# Mutations in a minibinder against leucine-responsive regulatory protein

The target was leucine-responsive regulatory protein.

Target sequence: MNPKDKYNERILHELSQQGRIANTELADKIGLSASACLRRVQELENSGVIKGYRAILDSELLGNGFIAYVTVGLGKHTKGSQDAFEQAIASADEVKECHNVTGSFEYILRVETTNLKTYKSFHTDILGTLPQVSTITTHVVMDSPKDQRA

Starting minibinder sequence: RRLKLVSFTRTRDPDAPNDGWVTYVALDDDGDVHVFRRYVNIDNFLDPPSDDDDDDNYTFDLDDNTVIVYN

Here is the predicted structure of the unmutated complex.
């Protein structure tokens, strides 16, 4: 299976825009028979190039209108401190992403809560209780003019 | 006067781990930056300044992500 094949690239593009597109409509757009298109989609799925499908949800309509990117500096850069931090974050539903990064801080998180009040609770109860955490900087998302996160 | 709270940084005091320094950054309607600094307890970092804070005349609207400055 070759994801750089011209047909496969077009299939991947269309599915990235409309994951529920009917196979016959996809085939017509790509210029393949329905059977050839289906076979290629199944190969892309089986190979793991297509990891799955999910609904893209509106956080504000779900009641999670406060979005922040949070940088976290640890006081000590030991594996034990990092493991303890990552373990605590893994259980926090408010944290949608956690990345160990290079530079002047150790982690960047994406955090979604209802509002600043619930963010204050997360900040105090989850981040504030971690003794290895030295510095927390919260960057409030004012707008997301381009957002292609899956 | 209402300013949009856009970032804040808490640095823990190693000698008093439930306390720390917080810098708040807010924008007014013209896009000008306003910076506020406090030493706070972790549970109070979004509470109004105490009576001991010189010239700190502001509070927070937690539902609206806003710093309210009283003149």
């Amino acid at each position: 299976m070759n994801p750089k094949d011209k047909y496969n690239e077009r299939i991947l593009h269309e599915l990235s825009q409309q994951g529920r597109i009917a196979n016959t409509e996809l085939a017509d757009k790509i210029g393949l028979s329905a059977s050839a298109c289906l076979r290629r989609v199944q190969e892309l799925e089986n190979s793991g190039v297509i990891k799955g499908y999910r609904a893209i949800l509106d956080s504000e309509l779900l009641g999670n209108g406060f979005i922040a990117y949070v940088t976290v500096g640890l006081g000590k850069h030991t594996k034990g401190s990092q493991d303890a931090f990552e373990q605590a974050i893994a259980s926090a539903d408010e944290v949608k992403e956690c990345h160990n990064v290079t530079g002047s801080f150790e982690y960047i998180l994406r955090v979604e809560t209802t509002n600043l009040k619930t963010y204050k609770s997360f900040h105090t109860d989850i981040l504030g209780t971690l003794p290895q955490v030295s510095t927390i900087t919260t960057h409030v998302v004012m707008d997301s003019p381009k957002d292609q996160r899956a | 006067r209402r300013l949009k709270l856009v970032s804040f940084t808490r640095t823990r005091d190693p000698d008093a781990p439930n306390d720390g320094w917080v810098t708040y950054v807010a924008l007014d309607d013209d896009g000008d930056v306003h910076v506020f600094r406090r030493y706070v307890n972790i549970d109070n970092f979004l509470d109004p300044p105490s009576d001991d804070d010189d010239d700190d005349n502001y509070t927070f609207d937690l539902d609206d992500n806003t710093v309210i400055v009283y003149n």

All structures and binding effects were computed rather than measured, and may be mistaken.

## Leu27Asp + Phe45Leu

Under Leu27Asp + Phe45Leu, interaction with the target was predicted to be strongly disfavoured. In the parent sequence, Leu27 lay against target Met142, and the loop residue Phe45 against target Lys120 and His123. The mutant could not be placed reliably. A charge beside methionine or a smaller loop side chain might have been responsible, but the two were not separated.

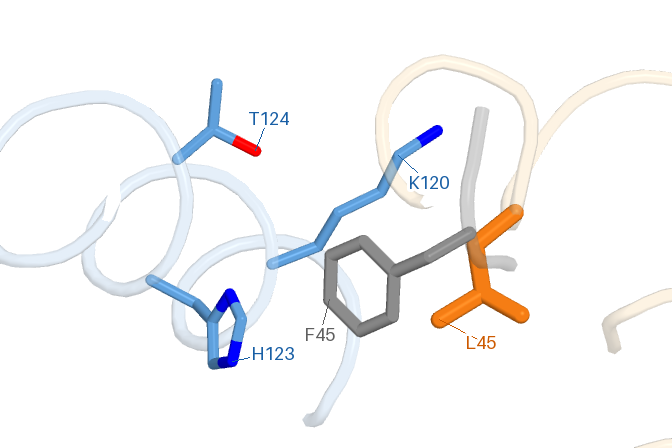
Phe45Leu laid onto the parent pose near target Lys120, His123 and Thr124, with the old side chain gray, the new one orange and target residues blue. In every panel, a dashed line is a polar contact in that particular model; the discussion ignores those that don't recur across predictions.

## Arg12Asn + Leu27Phe

Predicted binding deteriorated sharply after Arg12Asn + Leu27Phe. Arg12, on the binder's first strand, had hydrogen-bonded to the backbone of target Val133 and paired with target Ser134. No dependable complex emerged for the mutant. Asparagine may have lacked arginine's reach, or phenylalanine may have fitted poorly against target Met142.

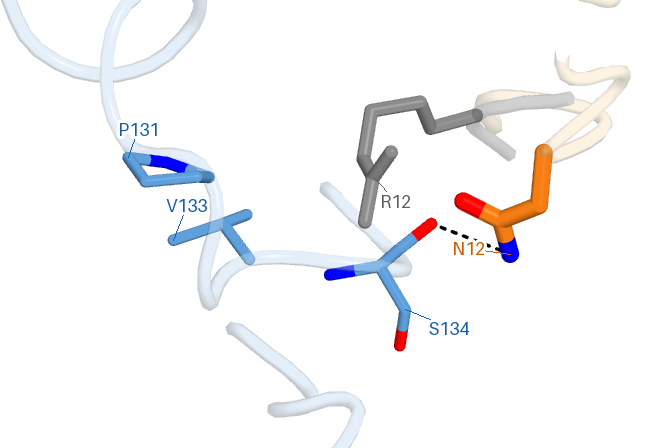
Arg12Asn with target Pro131, Val133 and Ser134.

## Leu62Trp

Modelled binding under Leu62Trp was impaired. Binder Leu62 had rested on target Leu116 and Lys117, with a main-chain hydrogen bond to Leu116. Tryptophan kept the packing and also reached target Lys120, but the bond disappeared. The bulky indole probably displaced the loop backbone, a cost that its wider contact did not repay.

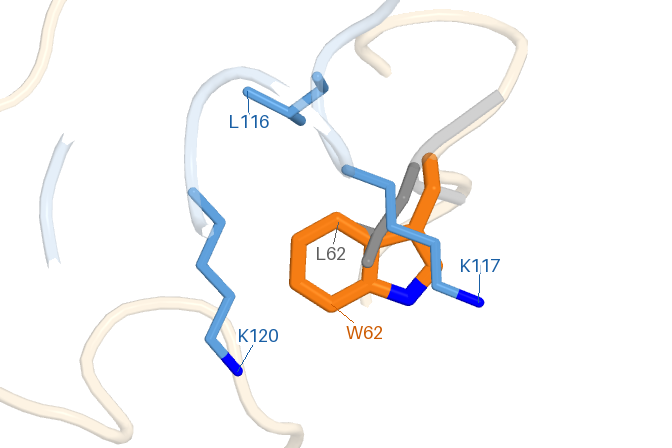
Leu62Trp with target Leu116, Lys117 and Lys120.

## Arg12Gly + Phe45His

Arg12Gly + Phe45His was expected to disfavour the interaction greatly. Glycine retained the backbone pairing with target Ser134 but, lacking a side chain, lost the packing there and the bond to target Val133. Binder His45 still met target His123 but no longer Lys120. Either loss could have contributed, and the parent sequence was retained.

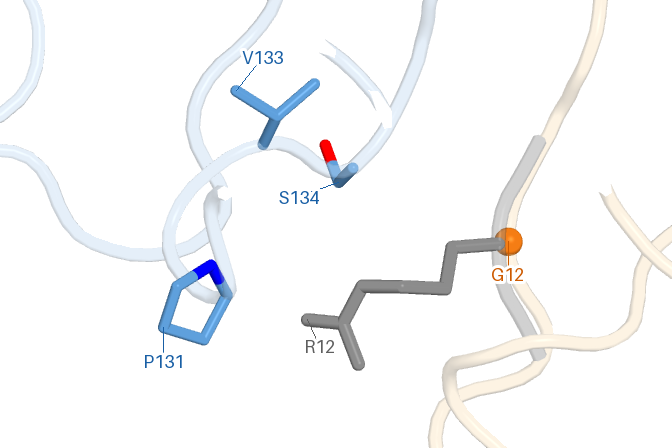
Arg12Gly with target Pro131, Val133 and Ser134.

## Asp43Ser + Asn65Ala

Computed binding improved after Asp43Ser + Asn65Ala, and this mutant became the parent sequence. Binder Asp43 had leaned on target Thr124, whereas serine only grazed it and target Lys120. Binder Ala65 kept asparagine's contact with target Phe66 and added Leu116, suggesting that a small nonpolar group suited this hydrophobic patch. Binder Arg12 also gained a hydrogen bond to the backbone of target Gly128. Neither mutation could be credited alone.

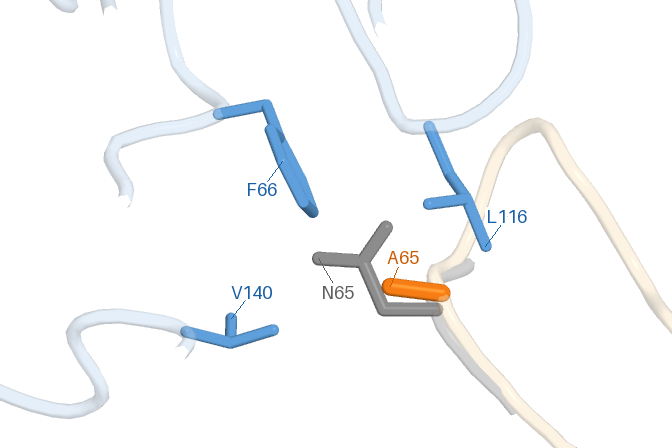
Asn65Ala with target Phe66, Leu116 and Val140.

## Ser7Glu + Phe45Lys

Predicted binding under Ser7Glu + Phe45Lys was severely impaired. Binder Ser7 had bonded to the backbone of target Thr138; glutamate instead contacted target Thr137 and hydrogen-bonded to His139. Binder Lys45 gave up the packing against target Lys120 and His123 and merely brushed Thr124, possibly because the lysines repelled each other. Binder Leu46 also shifted from target Leu116 towards Tyr119 and His123.

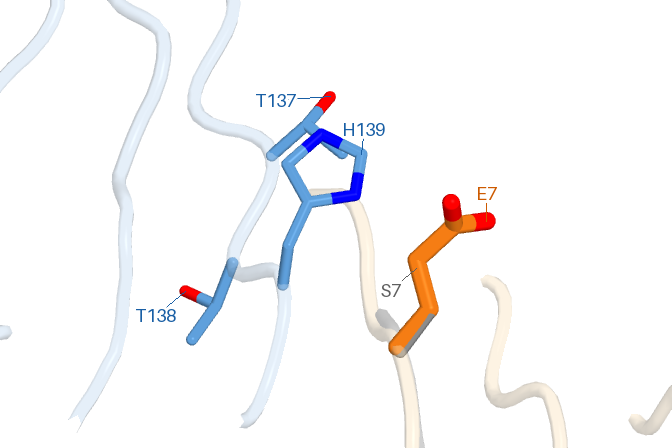
Ser7Glu with target Thr137, Thr138 and His139.

## Phe45Tyr + Leu62Phe

With Phe45Tyr + Leu62Phe, the modelled interaction was heavily disfavoured. Tyrosine hydrogen-bonded to target His123 but left Lys120. Binder Phe62 reached that lysine while losing the parent's main-chain bond to target Lys117, echoing the exchange seen with tryptophan. Binder Arg12 also lost its bonds to the backbone of target Gly128 and Leu130, so the disturbance extended beyond the mutated loops.

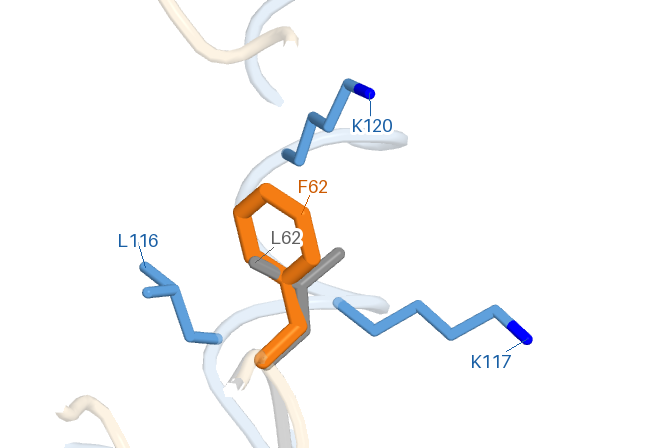
Leu62Phe with target Leu116, Lys117 and Lys120.

## Ser43Asp + Thr59Ser + Ala65Asn

Expected binding deteriorated after Ser43Asp + Thr59Ser + Ala65Asn. Binder Asp43 regained target Thr124, while binder Asn65 kept target Phe66 but lost Leu116. Binder position 59 made no persistent contact with either side chain. Because the mutant restored two starting residues, the result supported Ser43 and Ala65 as a pair without distinguishing between them.

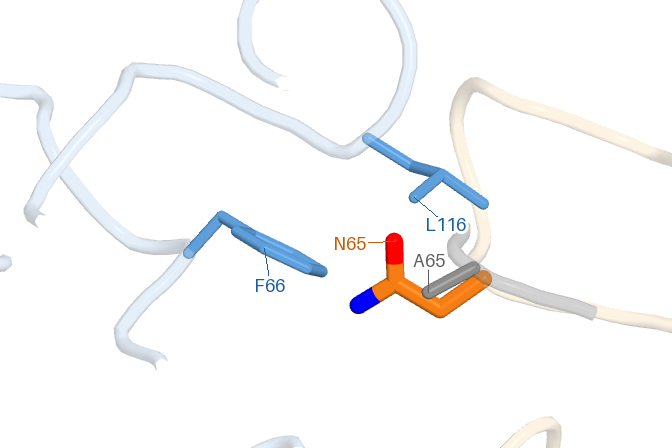
Ala65Asn with target Phe66 and Leu116.

## Leu5Arg + Phe45Asn

Binding under Leu5Arg + Phe45Asn was predicted to be greatly impaired. Binder Leu5 had lightly touched target Leu116 and Val140, and binder Phe45 had covered target Lys120 and His123. The mutant's position on the target was uncertain. Placing a charge beside hydrocarbon side chains and replacing a ring with a short amide were both plausible liabilities.

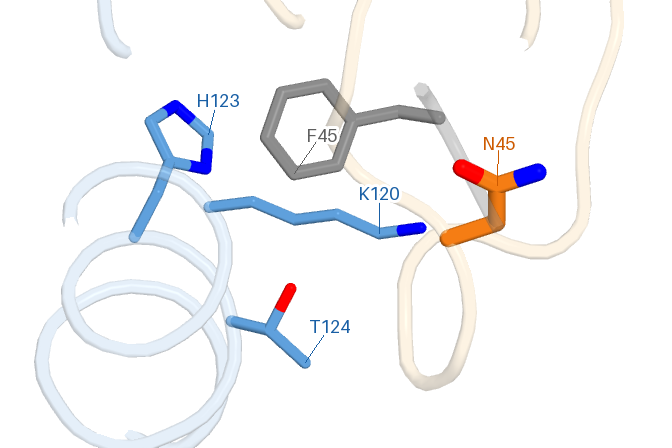
Phe45Asn with target Lys120, His123 and Thr124.

## Arg10Phe

Arg10Phe was predicted to favour the interaction and was carried into the parent sequence. Like arginine, phenylalanine lay against target His123 and paired through its backbone with target Ile136. The gain belonged to this single mutation, although the unchanged contacts did not explain it. A rigid aromatic ring may have sat against histidine better than a flexible, charged chain.

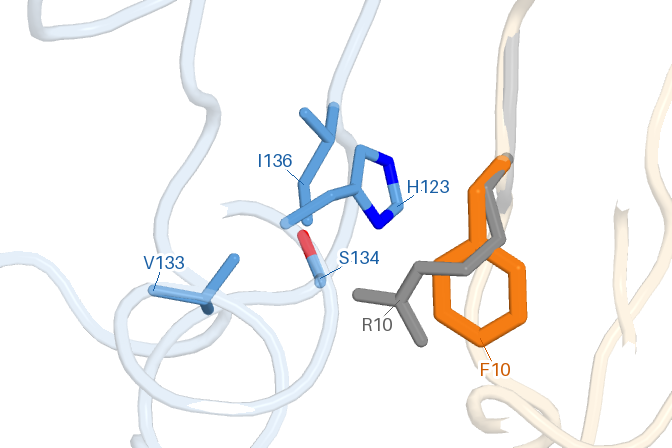
Arg10Phe with target His123, Val133, Ser134 and Ile136.

## Ser7Asp + Phe10His + Leu62Lys

Modelled binding deteriorated markedly after Ser7Asp + Phe10His + Leu62Lys. Aspartate hydrogen-bonded to target His139, which serine had only skimmed. Binder His10 and Lys62 preserved their predecessors' contacts, although binder Ala65 lost target Leu116. These modest differences hardly accounted for so large a decline; the cost of stripping water from more polar side chains was one possible cause.

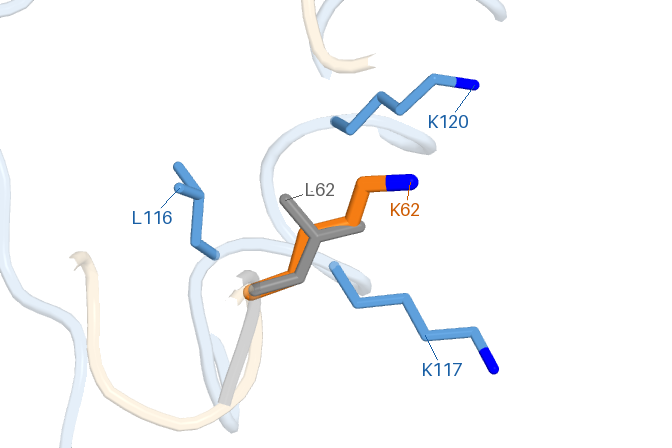
Leu62Lys with target Leu116, Lys117 and Lys120.

## Phe8His + Phe10Glu

Computed binding under Phe8His + Phe10Glu was badly impaired. Binder Phe8 had nestled among target Leu116, Tyr119 and Thr138, of which histidine retained only Thr138. Binder Glu10 added a hydrogen bond to target His123, while binder Ile42 lost contact with target Thr124 and Gly128. Both mutated positions kept their backbone pairing, suggesting that the strand also depended on nonpolar side-chain packing.

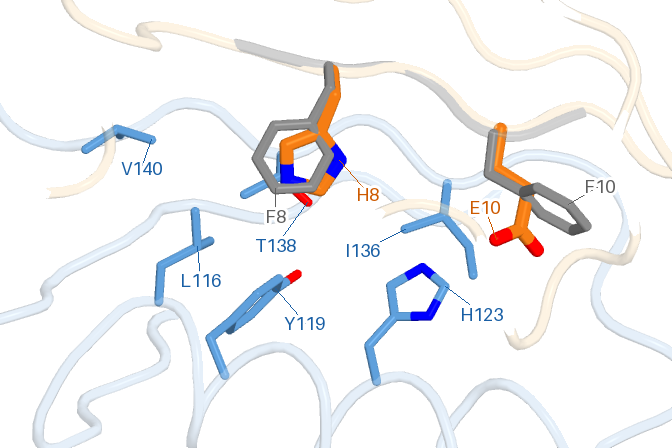
Phe8His + Phe10Glu with target Leu116, Tyr119, His123, Ile136, Thr138 and Val140.

## Asp55Gly

Under Asp55Gly, the interaction was expected to be disfavoured. Neither residue at this loop position steadily touched the target. Elsewhere, binder Phe8 lost its packing and Leu62 its backbone bond with target Leu116, which met binder Tyr58 and Val69 instead. The effect appeared indirect, perhaps because glycine loosened a loop that helped position the interface.

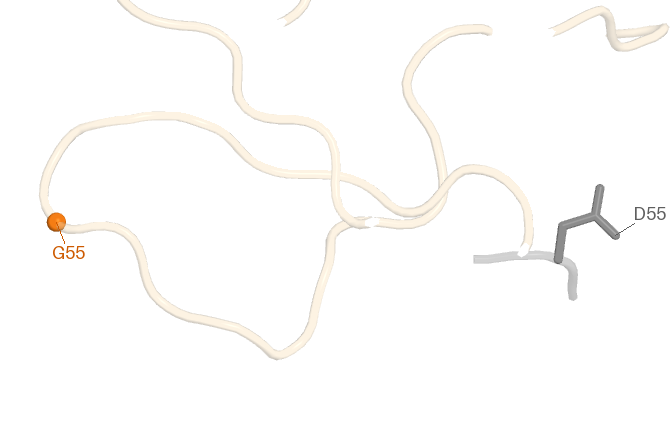
Asp55Gly, with the parent binder laid onto the new pose and no target residue near enough to draw.

## Leu46Lys

Predicted binding deteriorated steeply after Leu46Lys. Binder Leu46 had packed against target Leu116 and Lys120, and the mutant yielded no trustworthy bound arrangement. Lysine presumably brought a positive charge beside both a hydrophobic residue and another lysine. This single mutation isolated position 46 as sensitive.

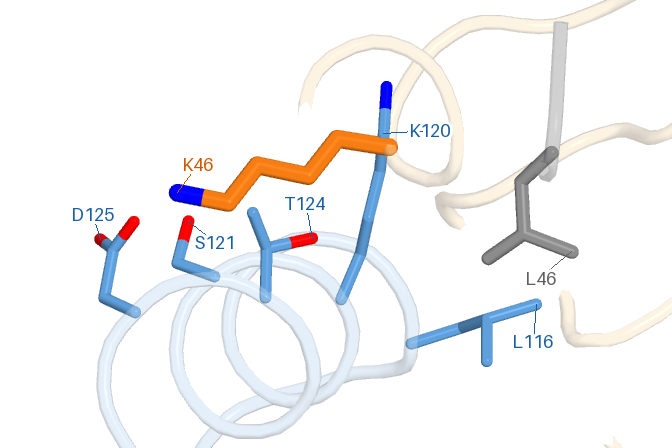
Leu46Lys laid onto the parent pose near target Leu116, Lys120, Ser121, Thr124 and Asp125.

## Thr11Ile + Phe45Val + Thr59Ser

Modelled binding under Thr11Ile + Phe45Val + Thr59Ser was improved, and all three mutations entered the parent sequence. Binder Ile11, like threonine, only grazed target Ser134 and Thr135, and binder Ser59 made no lasting contact. Valine kept target His123 but released Lys120, while binder Phe8 and Leu27 lost target Leu116 and Met142, respectively. The contacts did not explain the gain, and no single mutation could claim it. An aromatic ring at binder position 45 was evidently dispensable in this combination.

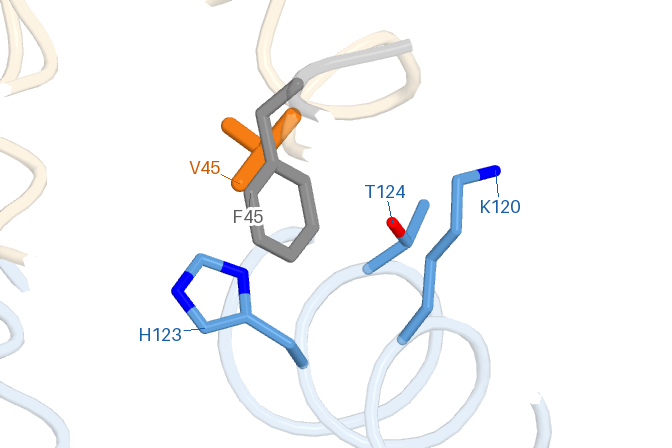
Phe45Val with target Lys120, His123 and Thr124.

## Val45Tyr + Leu46Val + Ala65Trp

Val45Tyr + Leu46Val + Ala65Trp was predicted to disfavour the interaction strongly. Tyrosine remained on target His123, but the shorter binder Val46 lost target Leu116. Tryptophan spread beyond target Phe66 and Leu116 to Gly65 and Val140. Meanwhile, binder Leu62 lost its main-chain bonds to target Leu116 and Lys117, and binder Asp63 its bond to target Asn115. The indole may have pushed this neighbouring loop aside, although its effect was not isolated.

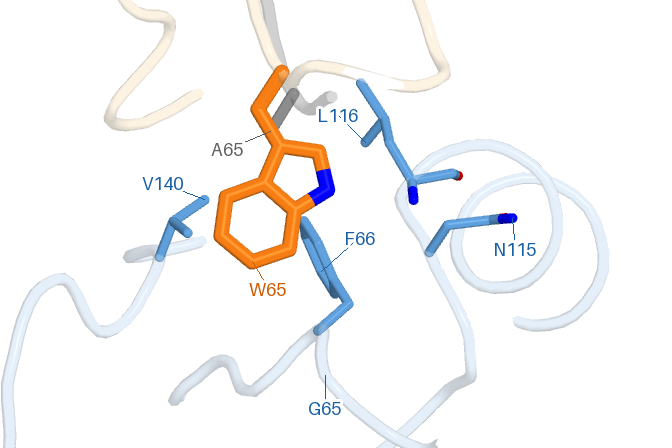
Ala65Trp with target Gly65, Phe66, Asn115, Leu116 and Val140.

## The final sequence and the target's preferences

The best design carried Arg10Phe + Thr11Ile + Asp43Ser + Phe45Val + Thr59Ser + Asn65Ala. Its predicted binding was far better than that of the starting sequence, and its interface was modelled with confidence.

Final sequence: RRLKLVSFTFIRDPDAPNDGWVTYVALDDDGDVHVFRRYVNISNVLDPPSDDDDDDNYSFDLDDATVIVYN

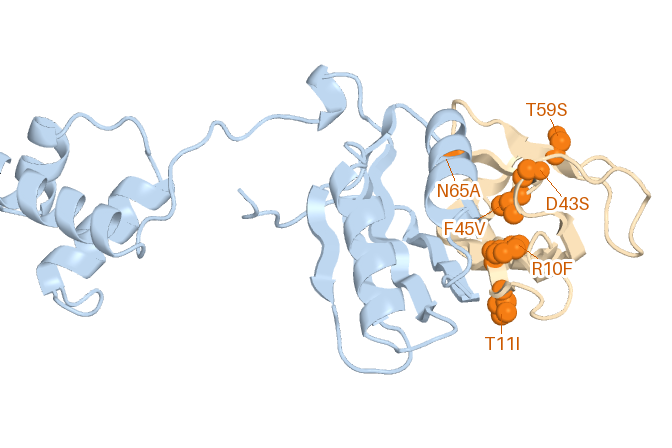
The whole final complex, with the target pale blue, the binder pale orange and side chains differing from the start as orange spheres.

The predictions favoured a binder whose first strand paired with the target's, joining binder Val6, Phe8, Phe10 and Arg12 to the backbone of target Val140, Thr138, Ile136 and Ser134, respectively. Phenylalanine was preferred at binder position 8, against target Tyr119, and at position 10, near target His123. Arginine at position 12 offered the length to bond with the backbone of target Gly128, Leu130 and Val133.

Against the target helix, the favoured binder side chains were mostly nonpolar and modest in size: Val45 on target His123, Leu46 on target Leu116 and Lys120, Leu62 on target Leu116 and Lys117, and Ala65 on target Leu116 and nearby Phe66. Binder Asp47 added a salt bridge to target Lys120, and binder Asp63 a hydrogen bond to target Asn115.

Single mutations argued against lysine at binder position 46, tryptophan at 62 and glycine at 55. Combined mutations argued less directly against polar replacements at 8, 10 and 45, shortening at 12, and bulk at 65. Additional side-chain contact was generally not favoured where it came at the expense of backbone hydrogen bonds.